# A nanobody on the strands of a MORN repeat protein

The surface this nanobody covers is built mostly of β-strands, which display aromatic side chains, a methionine and an arginine among smaller polar residues. It belongs to a MORN repeat-containing protein from Actinomycetes, and the sequence may represent only one domain. Every structure and binding outcome here is predicted by computation, not measured.

Target: MRTRARVGIVAAMATVLVGATSTAAYADYYTSGCRNAYNDSGGLDCWVMFWKDGIALGGGEFHAYGEHLFAYDSWADGRGVYVGATWWEGSYKHSNGFKLTSGANTSRTLDLGNIPEGTSVTFTSCQTDDGALLNCRTQTARA

Starting nanobody: DVQLQASGGGSVQAGGSLRLSCVASQNIDKFWFMGWYRQVPGSQRERVALIGRVPIDYAGSVEGRFTISRDNAKNSIYLQMNNLKPEDSAVYYCRANGRGGYWGQGTQVTVSS

In silico complex, binder last:
Amino acid sequence: MRTRARVGIVAAMATVLVGATSTAAYADYYTSGCRNAYNDSGGLDCWVMFWKDGIALGGGEFHAYGEHLFAYDSWADGRGVYVGATWWEGSYKHSNGFKLTSGANTSRTLDLGNIPEGTSVTFTSCQTDDGALLNCRTQTARA
Amino acid sequence: DVQLQASGGGSVQAGGSLRLSCVASQNIDKFWFMGWYRQVPGSQRERVALIGRVPIDYAGSVEGRFTISRDNAKNSIYLQMNNLKPEDSAVYYCRANGRGGYWGQGTQVTVSS
Repeated sequence: MRTRARVGIVAAMATVLVGATSTAAYADYYTSGCRNAYNDSGGLDCWVMFWKDGIALGGGEFHAYGEHLFAYDSWADGRGVYVGATWWEGSYKHSNGFKLTSGANTSRTLDLGNIPEGTSVTFTSCQTDDGALLNCRTQTARA
Repeated sequence: DVQLQASGGGSVQAGGSLRLSCVASQNIDKFWFMGWYRQVPGSQRERVALIGRVPIDYAGSVEGRFTISRDNAKNSIYLQMNNLKPEDSAVYYCRANGRGGYWGQGTQVTVSS
């Protein structure tokens, strides 16, 4: 009678994607605002937070001190956060931004480089869904 | 391993004031935001106010009466609650959000009419 050797199954590294179903993840409202920058006289910081049923899904910020964009994602739903900035130096338009798609409990900062003091900065933050931008909000910040 | 120590609850008559404090065991600059939630028995916790380095947000039911503030040097946030109403009675919880979510122990607020 045949003796079977048991081959040990090498468990492939299964990434268990425990996603909440996508049905609950879209924001049903946002909060946003701007306020005088902490530690940067004359600067104006701006923010957007995305909400669903009282739960913060994520948000985006422009920080005048250090001239950077910041985004964070608080919810495991396959959605991300976009942040972007546009400004003019004379006749030259500058634009930079990113999508944070790394999943819940992640954040990212992007250094925009030196922006002249007092420059108006168009700050935009959106939710992302499979690369698309949704629920975008735009505010005028100041470096 | 982040600890949040809430205090300042108590009893007050309607129209009175209380000030809540929450001290973090770590530098609060590491959090995206901190805030206060409240809960009455049988209900879900509800957002009262949040504060981060940049964002500041209030529930509509407390806007104009409550003021949240932040003191980085003391690793603390505060909630000044003015013109308290009986419907403000709840257990108030401090929360911090960053690379995880952390809750403090509740502090009871009781507003008698």

Numbering runs sequentially along each chain, without an antibody scheme. The binder's CDR1 lies over target F70 and Y72, its CDR2 runs past target R35 and W47, and its R47 and L50 rest on target W51. Each candidate is compared with the current lead, initially the starting design. Mutations always refer to the binder.

## The CDR2 and CDR1 footholds

The first candidate is V54I. This CDR2 valine packs against target D45, C46, W47 and E61, while its backbone hydrogen-bonds to target R35. The mutation is predicted to weaken binding. Isoleucine keeps those contacts and reaches target H63, but binder G52 loses its backbone bond to R35, so the extra carbon may displace the loop.

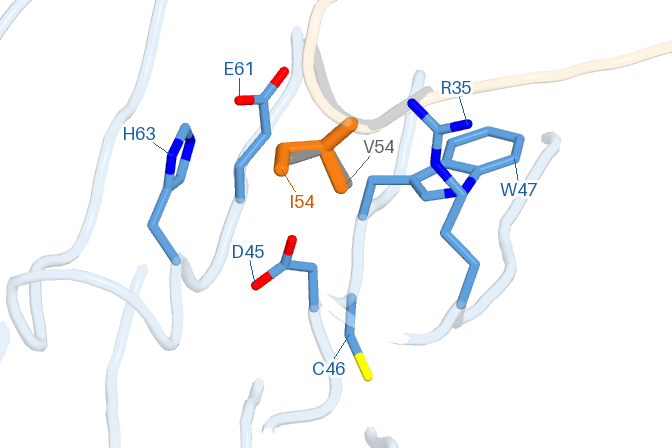
V54I beside target R35, D45, W47, E61 and H63, with the old side chain gray, the new one orange and target residues blue. Only one of the repeated predictions is pictured each time, with dashes for its possible hydrogen bonds; the discussion ignores those that don't recur across predictions.

W32Y changes the CDR1 tryptophan that spans target F70, Y72, D73, N105, T106 and S107. It comes out behind in the prediction. Tyrosine hydrogen-bonds to the T106 backbone but no longer covers D73 or N105, suggesting that a single ring is too small for this patch.

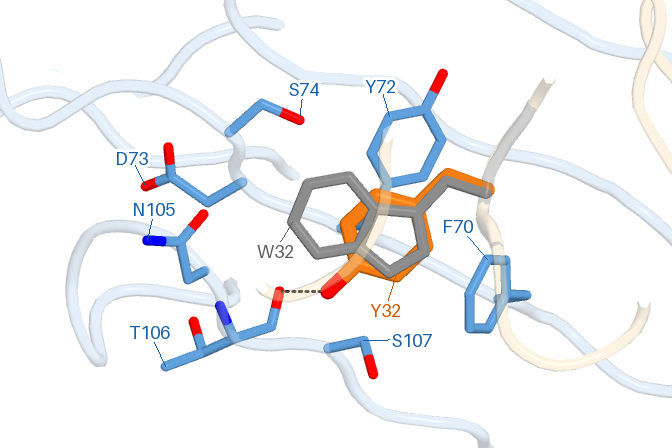
W32Y near target F70, Y72 and T106, with the old binder laid onto the new pose.

P55R replaces a CDR2 proline lying on target W47 and M49. Predicted binding weakens sharply. The complex has no reliable pose, so contacts cannot explain the result, though a long, charged chain is plausibly a poor match for these nonpolar neighbors.

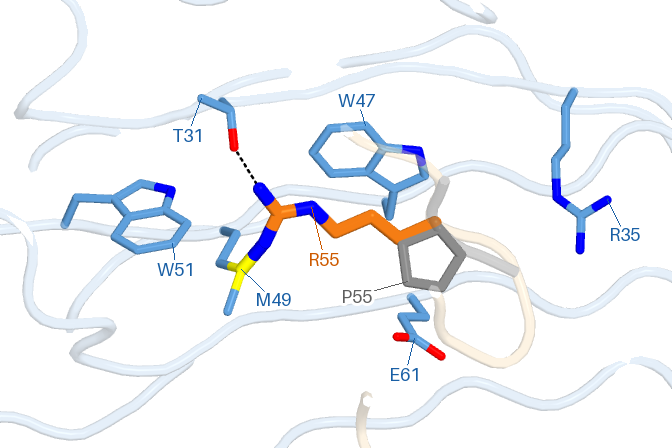
P55R with target R35, W47 and M49.

In CDR1, F33D exchanges a ring that touches target M49, A56 and Y72 for a short acid. This is predicted to strengthen binding, and the candidate becomes the current lead. Aspartate retains only M49, and binder V54 leaves target C46. However, binder Y37 now packs on target W51 and I55 and hydrogen-bonds to the target A56 backbone. Removing the ring may let this part of the nanobody settle closer.

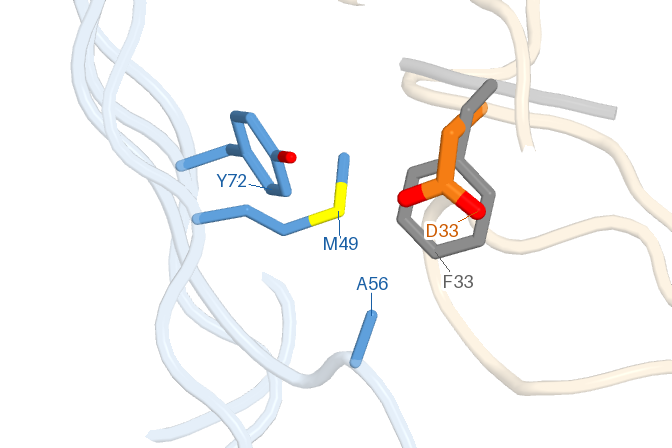
F33D with target M49, A56 and Y72.

D33Y/P55V/Y58S alters the new aspartate on target M49, the proline on target W47 and M49, and a CDR2 tyrosine that grazes target A5. The combination comes out ahead in the prediction and is carried forward. Y33 touches M49 and target Y72, S58 makes no lasting contact, and binder Y37 loses its recent gains. V55 packs where proline did and adds a backbone hydrogen bond to target R35. Any of these mutations could account for the improvement.

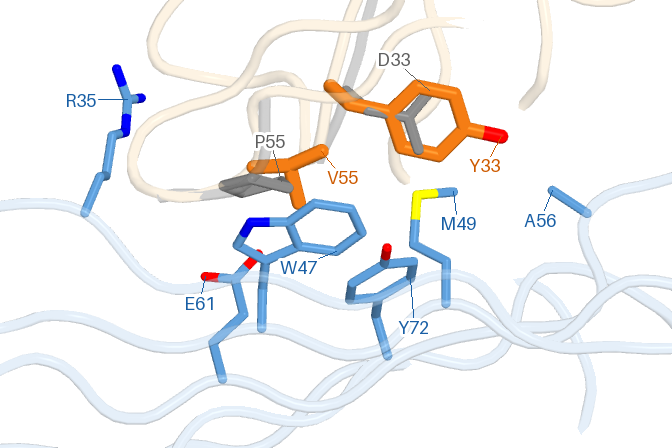
P55V and D33Y among target R35, W47, M49 and Y72.

## CDR2 along target R35 and W47

V54Q puts an amide in place of the valine, which in the current lead touches target D45, C46, W47, E61 and H63 and bonds to R35. The candidate falls far behind in the prediction. No dependable pose emerges, leaving only a guess that flexible, polar glutamine cannot reproduce valine's compact fit.

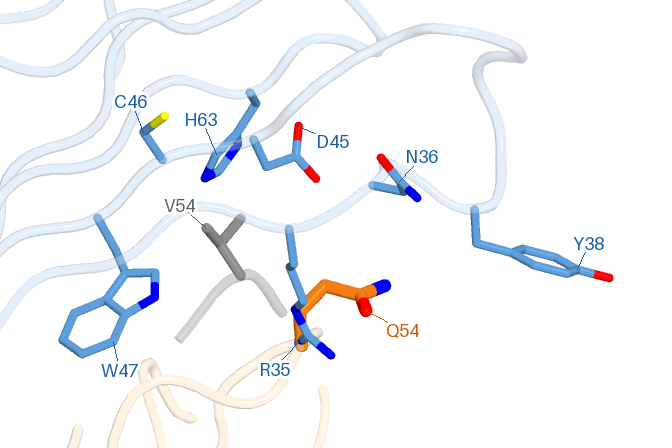
V54Q laid onto the earlier design's pose, near target R35, D45, W47 and H63.

V54I/V55F/G101D enlarges both CDR2 valines, which share target W47 and bond to R35, and changes a CDR3 glycine with no steady target contact. Together the mutations are predicted to weaken binding greatly. I54 leaves target C46 and W47, binder G52 and F55 lose their bonds to R35, and binder I56 stops packing on it. D101 finds no stable partner. Crowding in CDR2 is plausible, but the blame cannot be divided.

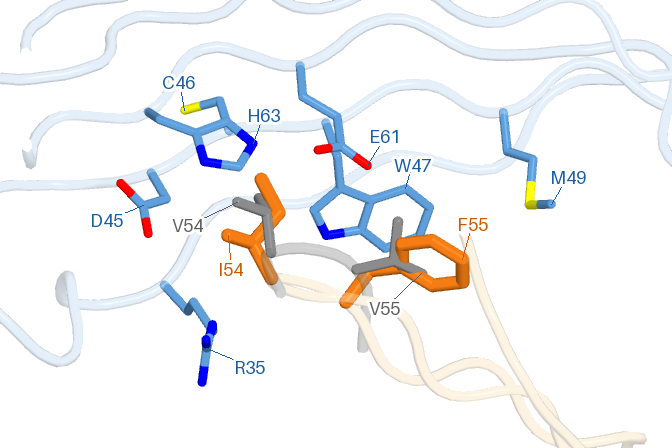
V54I and V55F against target R35, W47, M49 and H63.

V55Y changes only the valine that rests on target W47 and M49 and bonds to R35. The prediction places it far behind the current lead. Tyrosine still touches W47 and M49, but the backbone bond disappears, perhaps because the ring holds the loop away from R35.

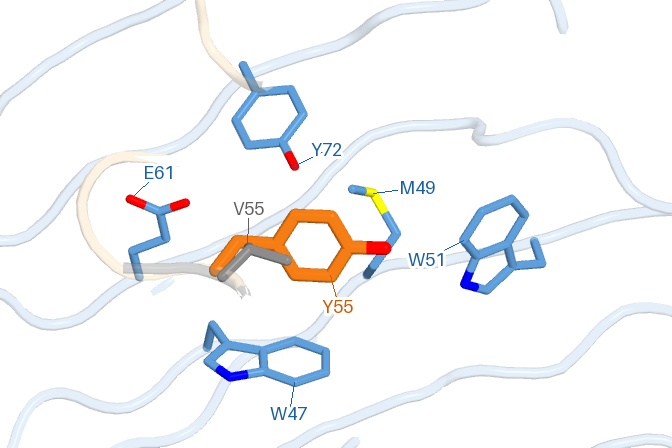
V55Y beside target W47, M49 and Y72.

## The aromatic patches at target Y72 and W51

W32V swaps the tryptophan stretching from target F70 and Y72 to N105 and S107 for a small hydrophobic residue. A large loss of binding is predicted. Valine reaches only F70 and Y72, while binder Y33 leaves Y72 and binder V55 loses its bond to target R35. The tryptophan probably helps position both loops.

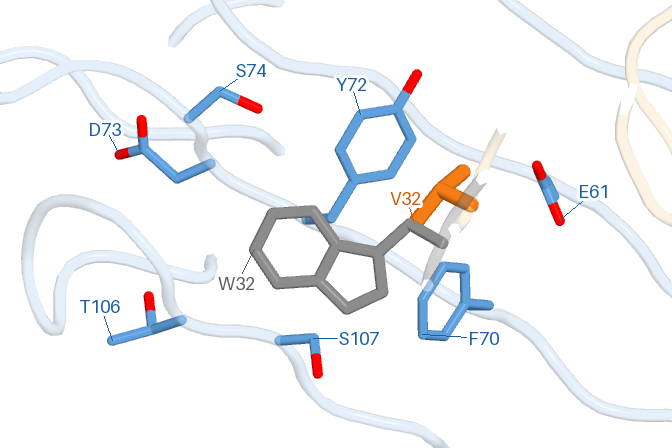
W32V with target F70, Y72, D73 and S107.

L50D introduces a charge where a CDR2 leucine packs on target M49 and W51. This candidate comes out behind in the prediction. Aspartate keeps W51 but loses M49, and a carboxylate probably sheds water here with little in return.

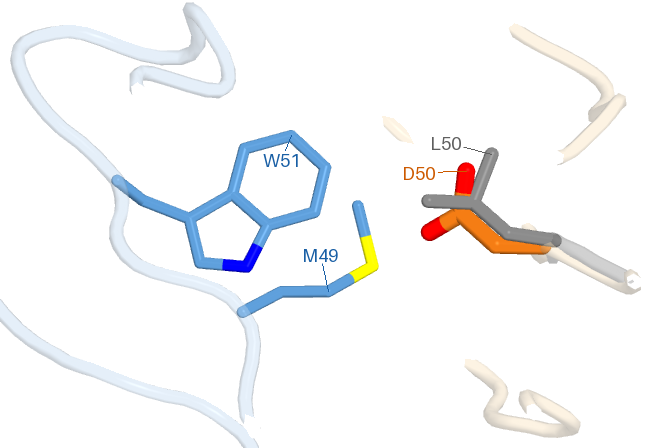
L50D next to target M49 and W51.

## The CDR2 valines and their neighbors

V55I adds one carbon to the valine on target W47 and M49. Predicted binding is essentially unchanged, and the current lead stays. Both the packing and the backbone bond to target R35 persist, so there seems to be room for a slightly larger branched side chain.

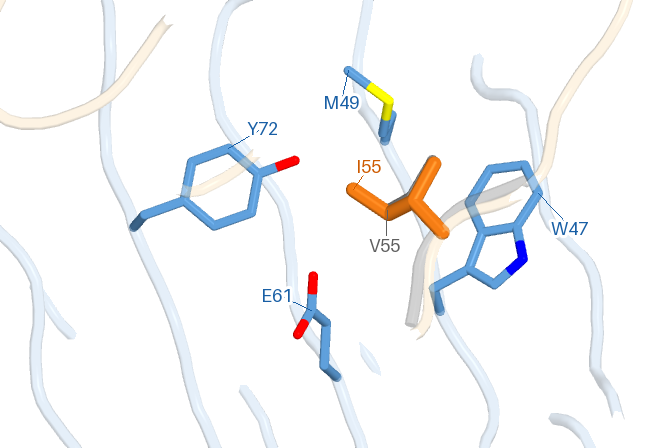
V55I against target W47 and M49.

V54Y brings a ring to the valine's site among target D45, C46, W47, E61 and H63. It is predicted to weaken binding. Tyrosine hydrogen-bonds to H63 but gives up C46, W47 and the backbone bond to target R35. Binder R53 also loses its R35 bond, and binder V55 leaves target M49. The added bulk appears to unseat the loop.

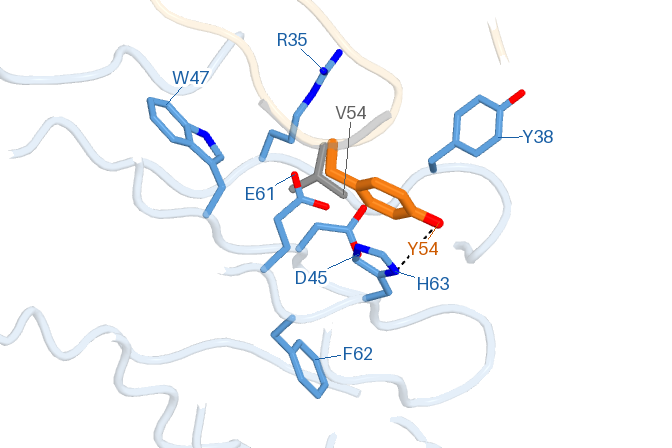
V54Y among target R35, D45, W47, E61 and H63.

R53I/D57I/R99Y removes three binder charges. In CDR2, R53 bonds through its backbone to target R35, and D57 hydrogen-bonds to target T31 and packs on T31 and W47. In CDR3, R99 only brushes target N105. The candidate lands far behind in the prediction. Isoleucine cannot make aspartate's side-chain hydrogen bonds, but with no trustworthy pose and three simultaneous mutations, the cause remains open.

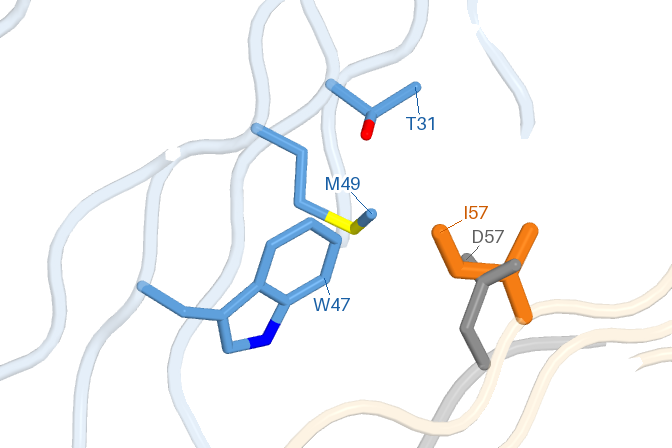
D57I near target T31, W47 and M49.

## Around target Y72, M49 and S74

W32S places a small polar residue where tryptophan covers target F70, Y72 and the stretch from N105 to S107. Binding is predicted to weaken substantially. Serine touches only Y72, and binder V55 loses its bond to target R35. Binder Y33 gains target A56 and binder Y37 gains target W51, but these apparently cannot make up for the missing ring system.

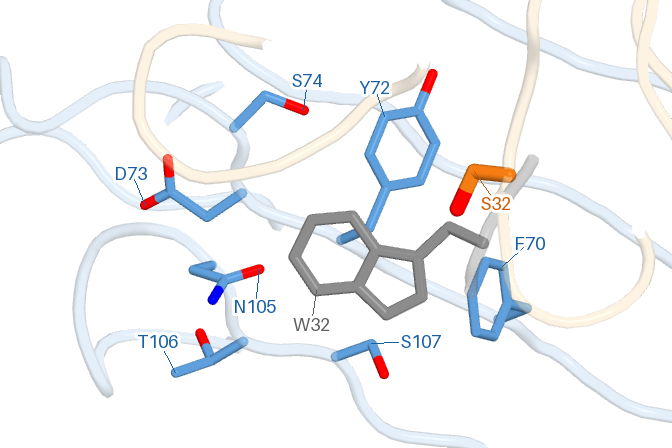
W32S with target F70, Y72, N105 and S107.

V55F, now on its own, replaces the valine that lies on target W47 and M49 and bonds to R35. It trails the current lead by a wide margin in the prediction. The ring keeps both packing partners, yet binder positions 52 and 55 lose their R35 bonds and binder V54 leaves W47. Since phenylalanine fares like tyrosine, ring bulk is a likelier problem than the hydroxyl.

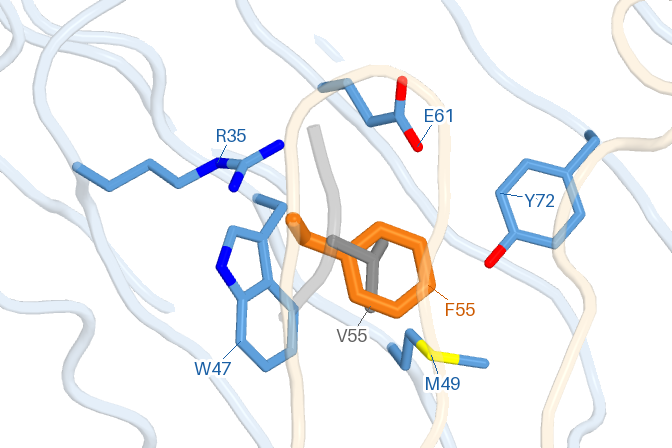
V55F near target R35, W47 and M49.

N97R lengthens a CDR3 residue that makes only a glancing contact with target S74. The mutation is predicted to strengthen binding and enters the current lead. Arginine packs on S74 and hydrogen-bonds to its backbone and to target N105, while binder V54 gains target Y38. The longer side chain probably bridges a gap that asparagine cannot.

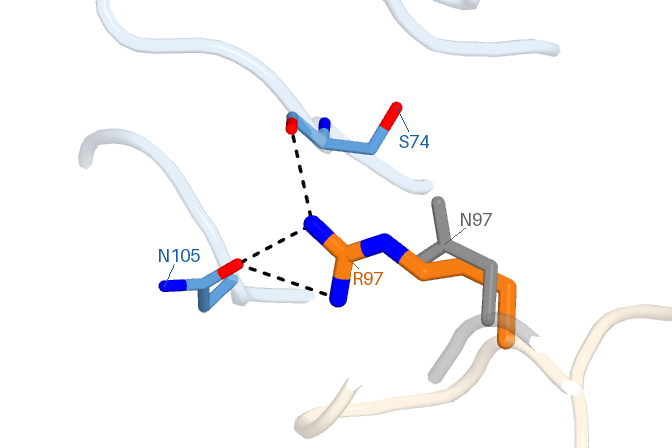
N97R with target S74 and N105.

V55S makes the valine on target W47 and M49 smaller and polar. The candidate comes out behind in the prediction. Serine keeps only W47, binder positions 53 and 55 lose their bonds to target R35, and binder R53 and V54 leave target Y38. Some nonpolar bulk seems necessary to seat the loop.

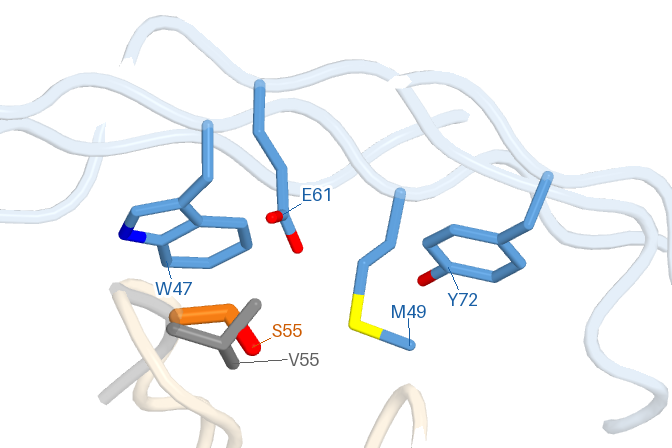
V55S beside target W47 and M49.

## The interface as a whole

The best design overall carries F33Y/P55V/Y58S/N97R. It comes out far ahead of the start in the prediction, with a confidently modelled interface.

Final nanobody: DVQLQASGGGSVQAGGSLRLSCVASQNIDKFWYMGWYRQVPGSQRERVALIGRVVIDSAGSVEGRFTISRDNAKNSIYLQMNNLKPEDSAVYYCRARGRGGYWGQGTQVTVSS

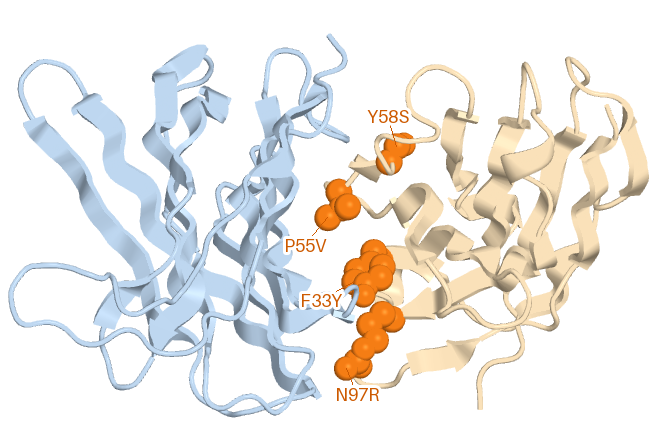
The whole final complex, with the target pale blue, the binder pale orange and side chains that differ from the start as orange spheres.

The predictions favor tryptophan at binder position 32, spread over target F70, Y72 and their polar neighbors. They also favor a CDR2 whose backbone, from 52 through 55, hydrogen-bonds to target R35. Valine suits 54 better than any replacement tried, and valine or isoleucine suits 55.

Around this core, the predictions favor leucine over aspartate at binder 50, against target M49 and W51, and arginine at 97, reaching target S74 and N105. Position 33 appears more flexible, since aspartate and tyrosine each feature in an improved candidate. The final model also pairs binder D57 with target T31 and binder E63 with target R4, though neither is tested alone.

The changes to avoid, as far as the predictions go, are shrinking 32, enlarging 54, and placing a ring, an arginine or a serine at 55. A new side-chain contact is a poor trade when it costs CDR2 its modelled hold on target R35.